Interviewer: The site is a face of beta strands where hydrophobic side chains lie among charged ones, so a binder must cover the greasy parts without stranding a charge. The target is a DUF3168 domain-containing protein from Odoribacter splanchnicus.

Target: MKQEISTLIYDTLKGIVEIYPVLADVEDSKNLPVPYAIYQLKESGNKTKETVKKVYDTGIFIVTDTYEIAWEIIHKVEEAINLLDRSSICVSAITGEVKYDGEDRRYVGEMSFTIKKL

Starting nanobody, numbered sequentially rather than by an antibody scheme: DVQLVESGGGLVQPGGSLRLSCAASGRTDSIYAMGWFRQAPGKEREFVVAITRLGITVDAVSLEGRFTISRDNAKNTVYLQINSLRPEDTAVYYCASSRSPLRWLSGSEGAFNYWGQGTLVTVSS

Predicted structure:
Amino acid sequence: MKQEISTLIYDTLKGIVEIYPVLADVEDSKNLPVPYAIYQLKESGNKTKETVKKVYDTGIFIVTDTYEIAWEIIHKVEEAINLLDRSSICVSAITGEVKYDGEDRRYVGEMSFTIKKL
Amino acid sequence: DVQLVESGGGLVQPGGSLRLSCAASGRTDSIYAMGWFRQAPGKEREFVVAITRLGITVDAVSLEGRFTISRDNAKNTVYLQINSLRPEDTAVYYCASSRSPLRWLSGSEGAFNYWGQGTLVTVSS
Repeated sequence: MKQEISTLIYDTLKGIVEIYPVLADVEDSKNLPVPYAIYQLKESGNKTKETVKKVYDTGIFIVTDTYEIAWEIIHKVEEAINLLDRSSICVSAITGEVKYDGEDRRYVGEMSFTIKKL
Repeated sequence: DVQLVESGGGLVQPGGSLRLSCAASGRTDSIYAMGWFRQAPGKEREFVVAITRLGITVDAVSLEGRFTISRDNAKNTVYLQINSLRPEDTAVYYCASSRSPLRWLSGSEGAFNYWGQGTLVTVSS
């Protein structure tokens, strides 16, 4: 289930930006050539016996050299994620913003959205 | 540049609940993530949970989901809901903020740049 959604995110985004699952060691990400992205999945939803729906809160962090490239990738990712919202998967609450990381001297686009598997 | 003020600590009985608040002021546009650490007597400060402006969260696995963070962006405030309180949750709870968009994901103290003065939570019968 979580691996299935992780694979879906990877397959959806691999043609847009080099993408990795969240890194256990942030130091390794400093050496990656930009642009790249990492994604985080957090499975949420209740543990009640009455619901079988799983909710996946997805975070994507897009690392780039410029503000403009960060937004360009965000918009391409948003477009691709919206296309998933049509069958057994519901996508909602897509948001994004770009911040500058002064320590690493990189722009980081953050995207958040929710995937509900029907 | 960023000031963090915690509130809501106090004495509670085991099994109870408590809600902590942390209000940020100053250069709040530099905040990437806000969250909570705690330090029990005689222990090292440990990560509890943090949240970004867009709502992405990371929490310490050992806390088994009893700690829920939420955010009011209009007030630059985060809240920590602590449920099913246990005596081992007794600690000073610190609000912290990070300007580091990736490093905060590890929950390392070094990834957090600004700290509140802490609020004491005591769980005792």

Designer: All structures and binding effects here are computed, with no experimental measurements behind them.

Interviewer: What does D29A+R53Y+P101E do?

Designer: It is expected to reduce affinity. Ala29 in CDR1 gives up a marginal contact, and Tyr53 in CDR2 only grazes target Glu97. In CDR3, Glu101 keeps proline's contact with target Val108 and gains a backbone hydrogen bond to Asp101, but brings negative charge near target Glu110. Repulsion is plausible, though no mutation is isolated.

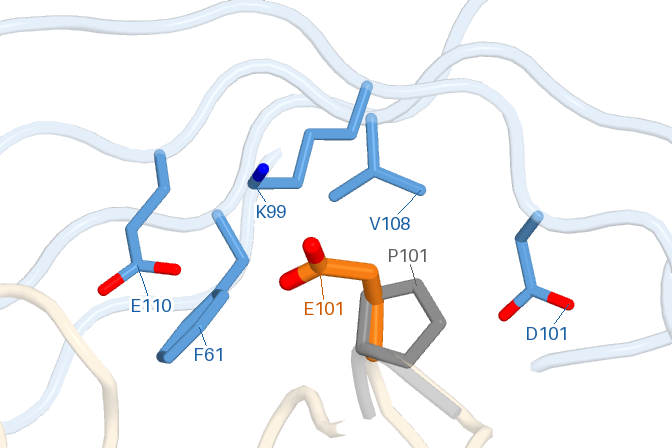
P101E near target Asp101, Val108 and Glu110, with the old side chain gray, the new one orange and target residues blue. Throughout, dashed lines are the polar contacts of just the one model drawn; the text follows the consensus of the predictions, so the two can differ.

Interviewer: And R53H+L105F?

Designer: The predicted effect is strongly negative. Originally, binder Arg53 lies near target Lys99, and Leu105 in CDR3 rests on target Val22 and Phe61. The mutant cannot be placed reliably, so its contacts offer no explanation.

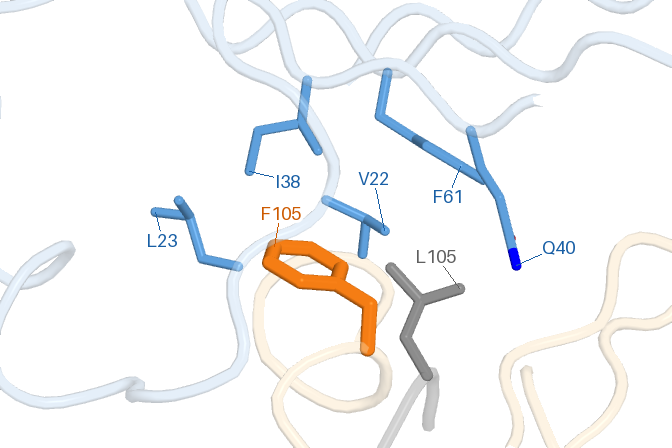
L105F beside target Val22, Ile38 and Phe61.

Interviewer: What about L105S alone?

Designer: This is expected to be a far weaker binder, with no dependable pose. Serine is small and polar, so it probably cannot replace leucine's hydrophobic cover over target Val22 and Phe61.

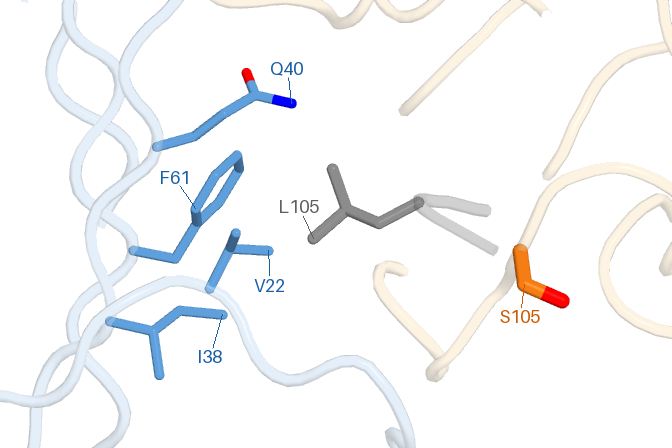
L105S laid onto the earlier pose, beside target Val22 and Phe61.

Interviewer: How does R103A fare?

Designer: Predicted affinity is about unchanged, so the starting design remains the incumbent. Removing this CDR3 arginine costs a salt bridge to target Asp104 but takes a positive charge away from target Lys30, while binder Ser100 gains a hydrogen bond to target Glu103. These effects may cancel.

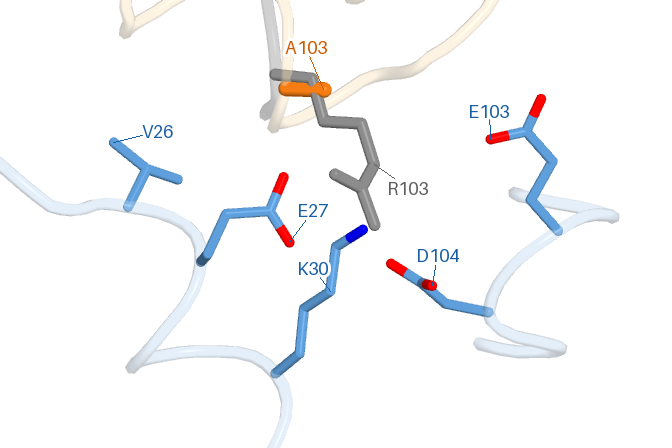
R103A near target Lys30, Glu103 and Asp104.

Interviewer: And I56T, in CDR2?

Designer: It is expected to enhance affinity and becomes the incumbent. Isoleucine lies against target Gly59, Phe61, Glu110 and Ser112. Threonine still touches Phe61 and hydrogen-bonds to Glu110, so its methyl and hydroxyl seem to suit this partly polar spot. Binder Arg53 also ends its close approach to target Lys99.

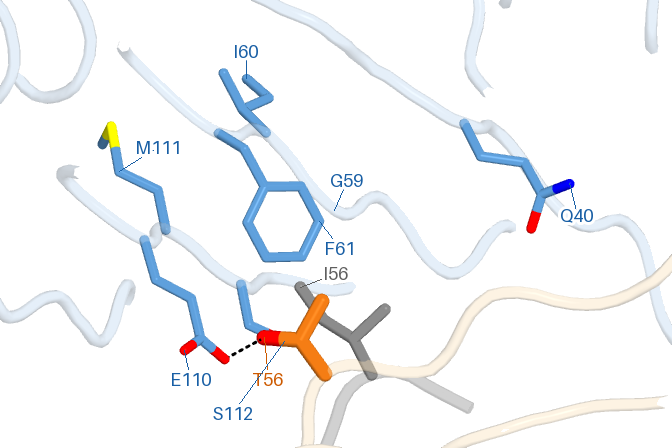
I56T among target Gly59, Phe61, Glu110 and Ser112.

Interviewer: What happens with G107F?

Designer: It is computed to be highly unfavorable. The CDR3 glycine has no lasting contact, whereas phenylalanine reaches target Leu23 and Asp25. The binder shifts, and its Thr52 trades target Glu110 for Gln40. The new contacts apparently fail to repay that rearrangement.

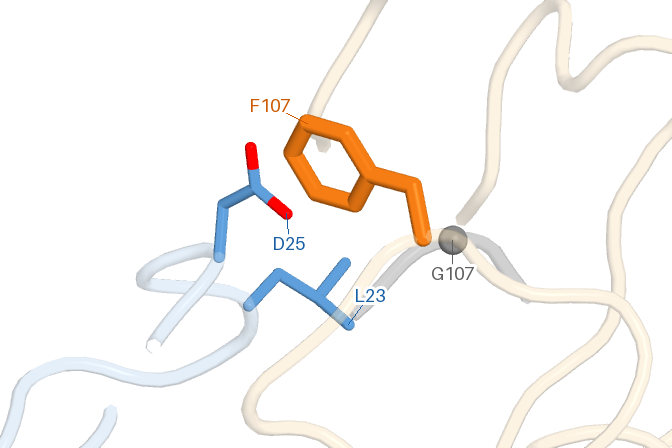
G107F beside target Leu23 and Asp25, with the old binder laid onto the new pose.

Interviewer: And D59S+P101A?

Designer: The predicted effect is neutral, so neither is kept. In CDR2, Ser59 hydrogen-bonds to target Lys42, which aspartate already touched. Ala101 retains proline's contacts with target Asp101 and Val108, adding a backbone hydrogen bond to the former. Keeping the same partners may explain the tie.

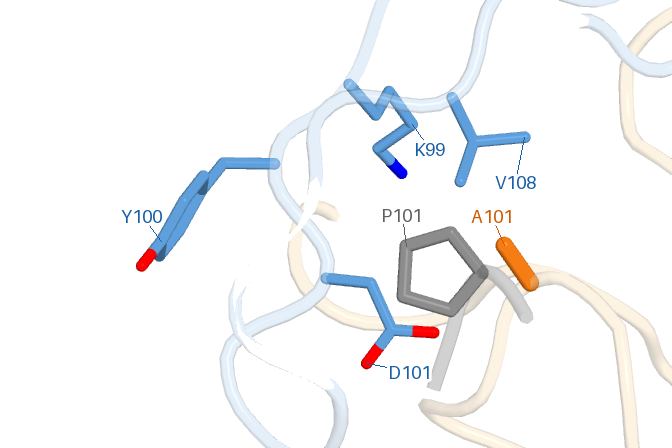
P101A beside target Asp101 and Val108.

Interviewer: What does R103V do?

Designer: It is expected to hurt badly. The incumbent's arginine forms salt bridges with target Glu103 and Asp104, and the mutant has no trustworthy pose. Since alanine was tolerated, lost charge alone is a poor explanation. Valine's branching might disturb the loop, or arginine may matter more in this incumbent.

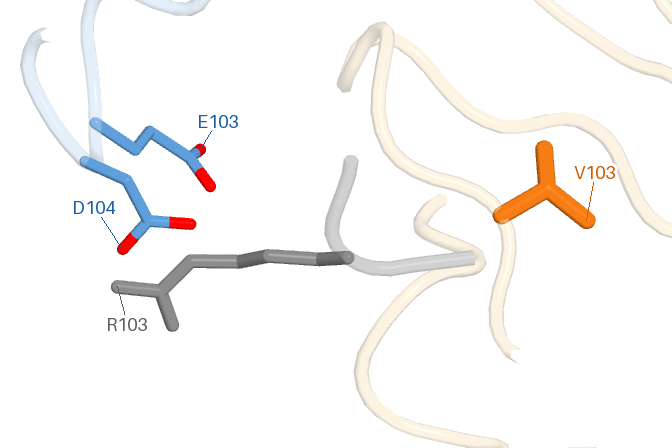
R103V laid onto the earlier pose, near target Glu103 and Asp104.

Interviewer: How about Y32K+L105R?

Designer: The pair is expected to reduce affinity sharply, and its placement is uncertain. It removes the CDR1 tyrosine that touches target Lys99 and hydrogen-bonds to Glu110. It also puts charge where leucine meets target Val22, Val26 and Phe61. That looks costly, but either mutation could be responsible.

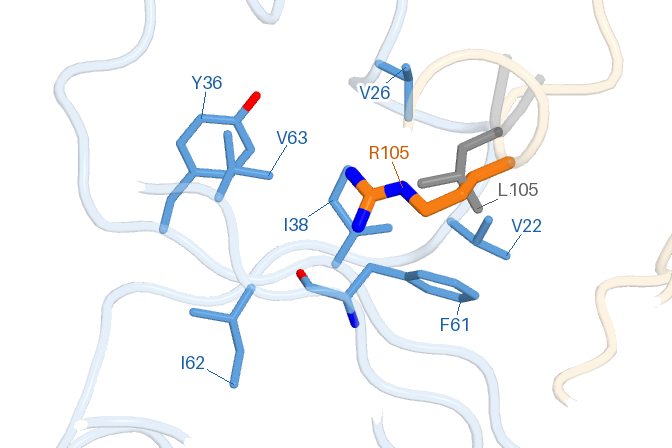
L105R laid onto the earlier pose, near target Val22, Val26 and Phe61.

Interviewer: And T52S+P101M?

Designer: The predicted effect is positive, and both join Thr56 in the incumbent. Ser52 in CDR2 keeps threonine's hydrogen bond to target Glu110 with less packing. Met101 retains target Asp101 and Val108, reaches Lys99, and makes a backbone hydrogen bond to Asp101. Binder Arg53 also gains a salt bridge to target Glu97. Glutamate and alanine made that backbone bond in mutants that did not improve, so methionine's reach or the serine may matter more.

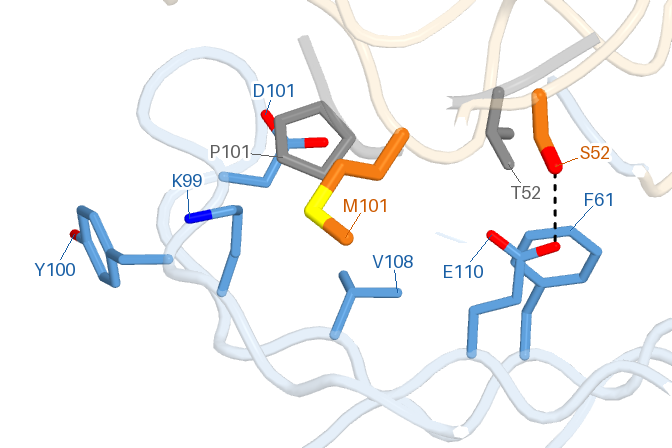
P101M and T52S with target Lys99, Asp101, Val108 and Glu110.

Interviewer: What comes of T56R+M101P+R103L?

Designer: It is expected to be a much weaker binder. It puts a long cation where threonine fits against target Gln40, Gly59 and Phe61, restores a proline that cannot donate a backbone hydrogen bond, and removes the arginine paired with target Asp104. No reliable pose emerges to apportion blame.

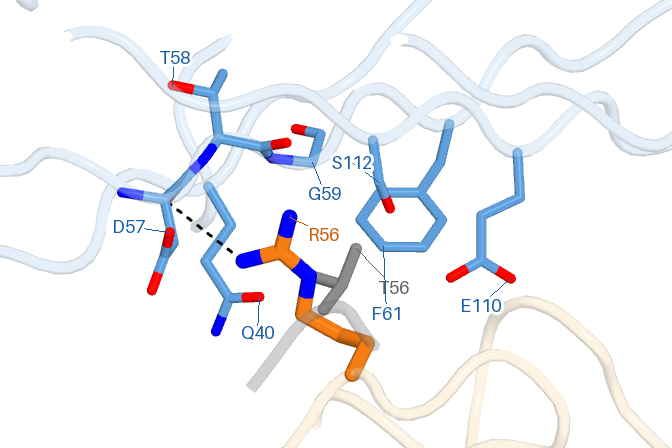
T56R near target Gln40, Gly59 and Phe61.

Interviewer: And L54V?

Designer: It is computed to be unfavorable. Valine at this CDR2 position keeps target Glu97 and Glu110 but loses leucine's contact with Gly96 and its backbone hydrogen bond to Ser112. The longer side chain probably seats the loop better.

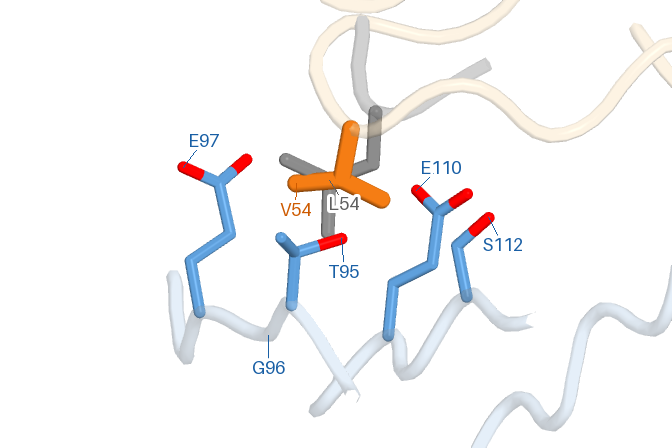
L54V beside target Gly96, Glu97, Glu110 and Ser112.

Interviewer: What about Y32M+V58I+L105M?

Designer: This mutant is expected to help and becomes the incumbent. Met32 leans on target Lys99 in place of tyrosine's hydrogen bond to Glu110. Ile58 in CDR2 still meets target Gln40, and Met105 still covers target Val22 and Phe61. Binder Ser52 and Arg53 gain packing against target Phe61 and Glu97 respectively, while binder Thr56 loses its hydrogen bond. Better overall fit may outweigh the lost bonds, but no single mutation can take the credit.

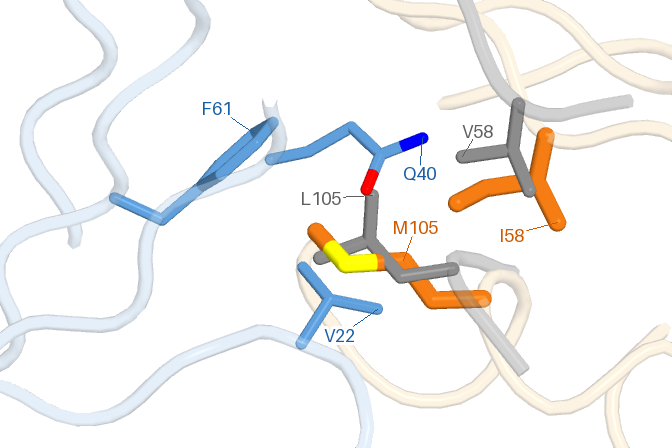
L105M and V58I with target Val22, Gln40 and Phe61.

Interviewer: And S52T+T56A+S100F?

Designer: The predicted effect is strongly negative, with no credible pose. The mutations enlarge binder Ser52 and trim Thr56, both on target Phe61. They also put a ring where CDR3's Ser100 skims target Asp101, Glu103 and Asp104. That acidic patch may suit phenylalanine poorly, though the cause is unresolved.

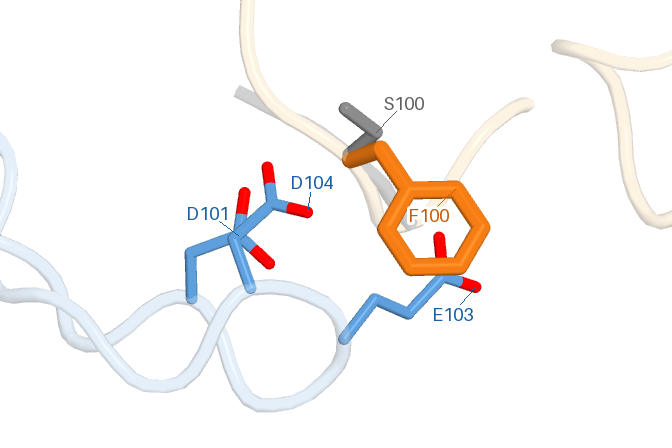
S100F laid onto the earlier pose, near target Asp101, Glu103 and Asp104.

Interviewer: How does T56N+I58Y+N113D fare?

Designer: It is expected to hurt. Asn56 gains hydrogen bonds to target Glu110, Ser112 and the Met111 backbone, but loses threonine's packing against Gln40 and Gly59. Tyr58 merely brushes target Gln40, and binder Leu54 loses its backbone bond. In CDR3, Asp113 gives up asparagine's hydrogen bond to target Glu103, perhaps through repulsion. The added bonds apparently cannot cover these losses.

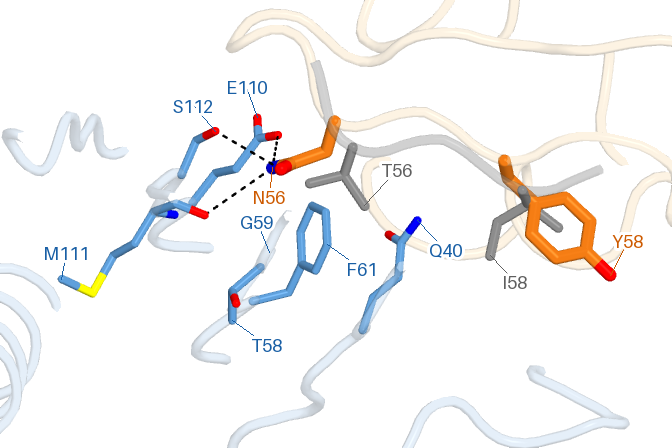
T56N and I58Y with target Gln40, Phe61, Glu110, Met111 and Ser112.

Interviewer: And T56Y+S100Y?

Designer: It is computed to be very unfavorable. Tyr56 reaches target Thr58 but leaves Phe61, while Tyr100 rests on target Glu103, which serine only grazed. Binder Ser52 also leaves target Phe61, and binder Leu54 and Thr57 lose their backbone hydrogen bonds. The added bulk may unseat CDR2.

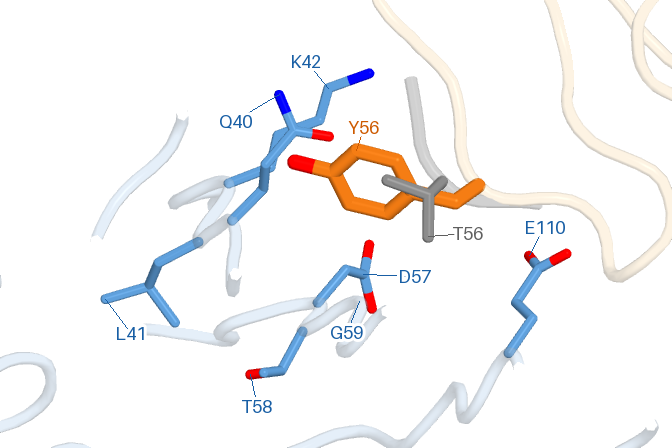
T56Y beside target Gln40, Thr58 and Gly59.

Interviewer: Which design comes out best?

Designer: The incumbent carrying Y32M+T52S+I56T+V58I+P101M+L105M. It is expected to be a far stronger binder than the start, and its interface is modelled with confidence.

Final sequence: DVQLVESGGGLVQPGGSLRLSCAASGRTDSIMAMGWFRQAPGKEREFVVAISRLGTTIDAVSLEGRFTISRDNAKNTVYLQINSLRPEDTAVYYCASSRSMLRWMSGSEGAFNYWGQGTLVTVSS

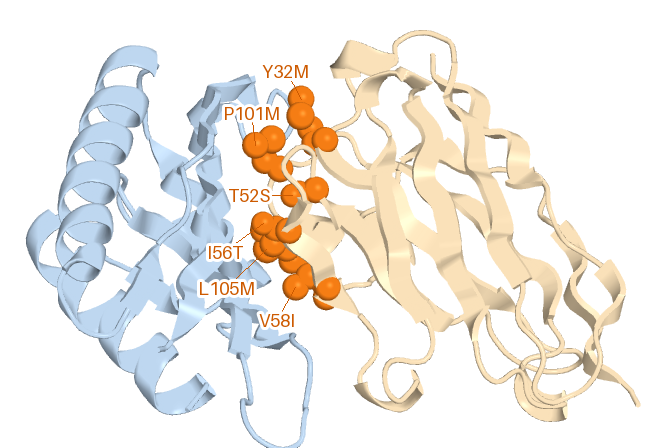
The final complex, with the target pale blue, the binder pale orange and side chains that differ from the start as orange spheres.

Interviewer: So what does this target want from a binder?

Designer: The predictions favor hydrophobic cover around target Phe61, supplied by binder Leu102 and a flexible, nonpolar leucine or methionine at 105. Binder Met32 and Met101 lie along target Lys99, though each arrived with other mutations.

In CDR2, they favor compact hydroxyl side chains at 52 and 56, leucine at 54 and an aliphatic residue at 58. This arrangement preserves hydrogen bonds from binder Ser52 to target Glu110, and from the backbones of binder Leu54 and Thr57 to target Ser112 and Gln40. Around that core, binder Arg53, Asp59, Arg99 and Arg103 pair with target Glu97, Lys42, Glu103 and Asp104 respectively, though not every pair appears essential.

The predictions argue against serine at binder position 105, valine at 54 or 103, and phenylalanine at 107. Less certainly, since these came in combinations, they disfavor bulk at 56 or 100, a ring or charge at 105, and acids at 101 or 113.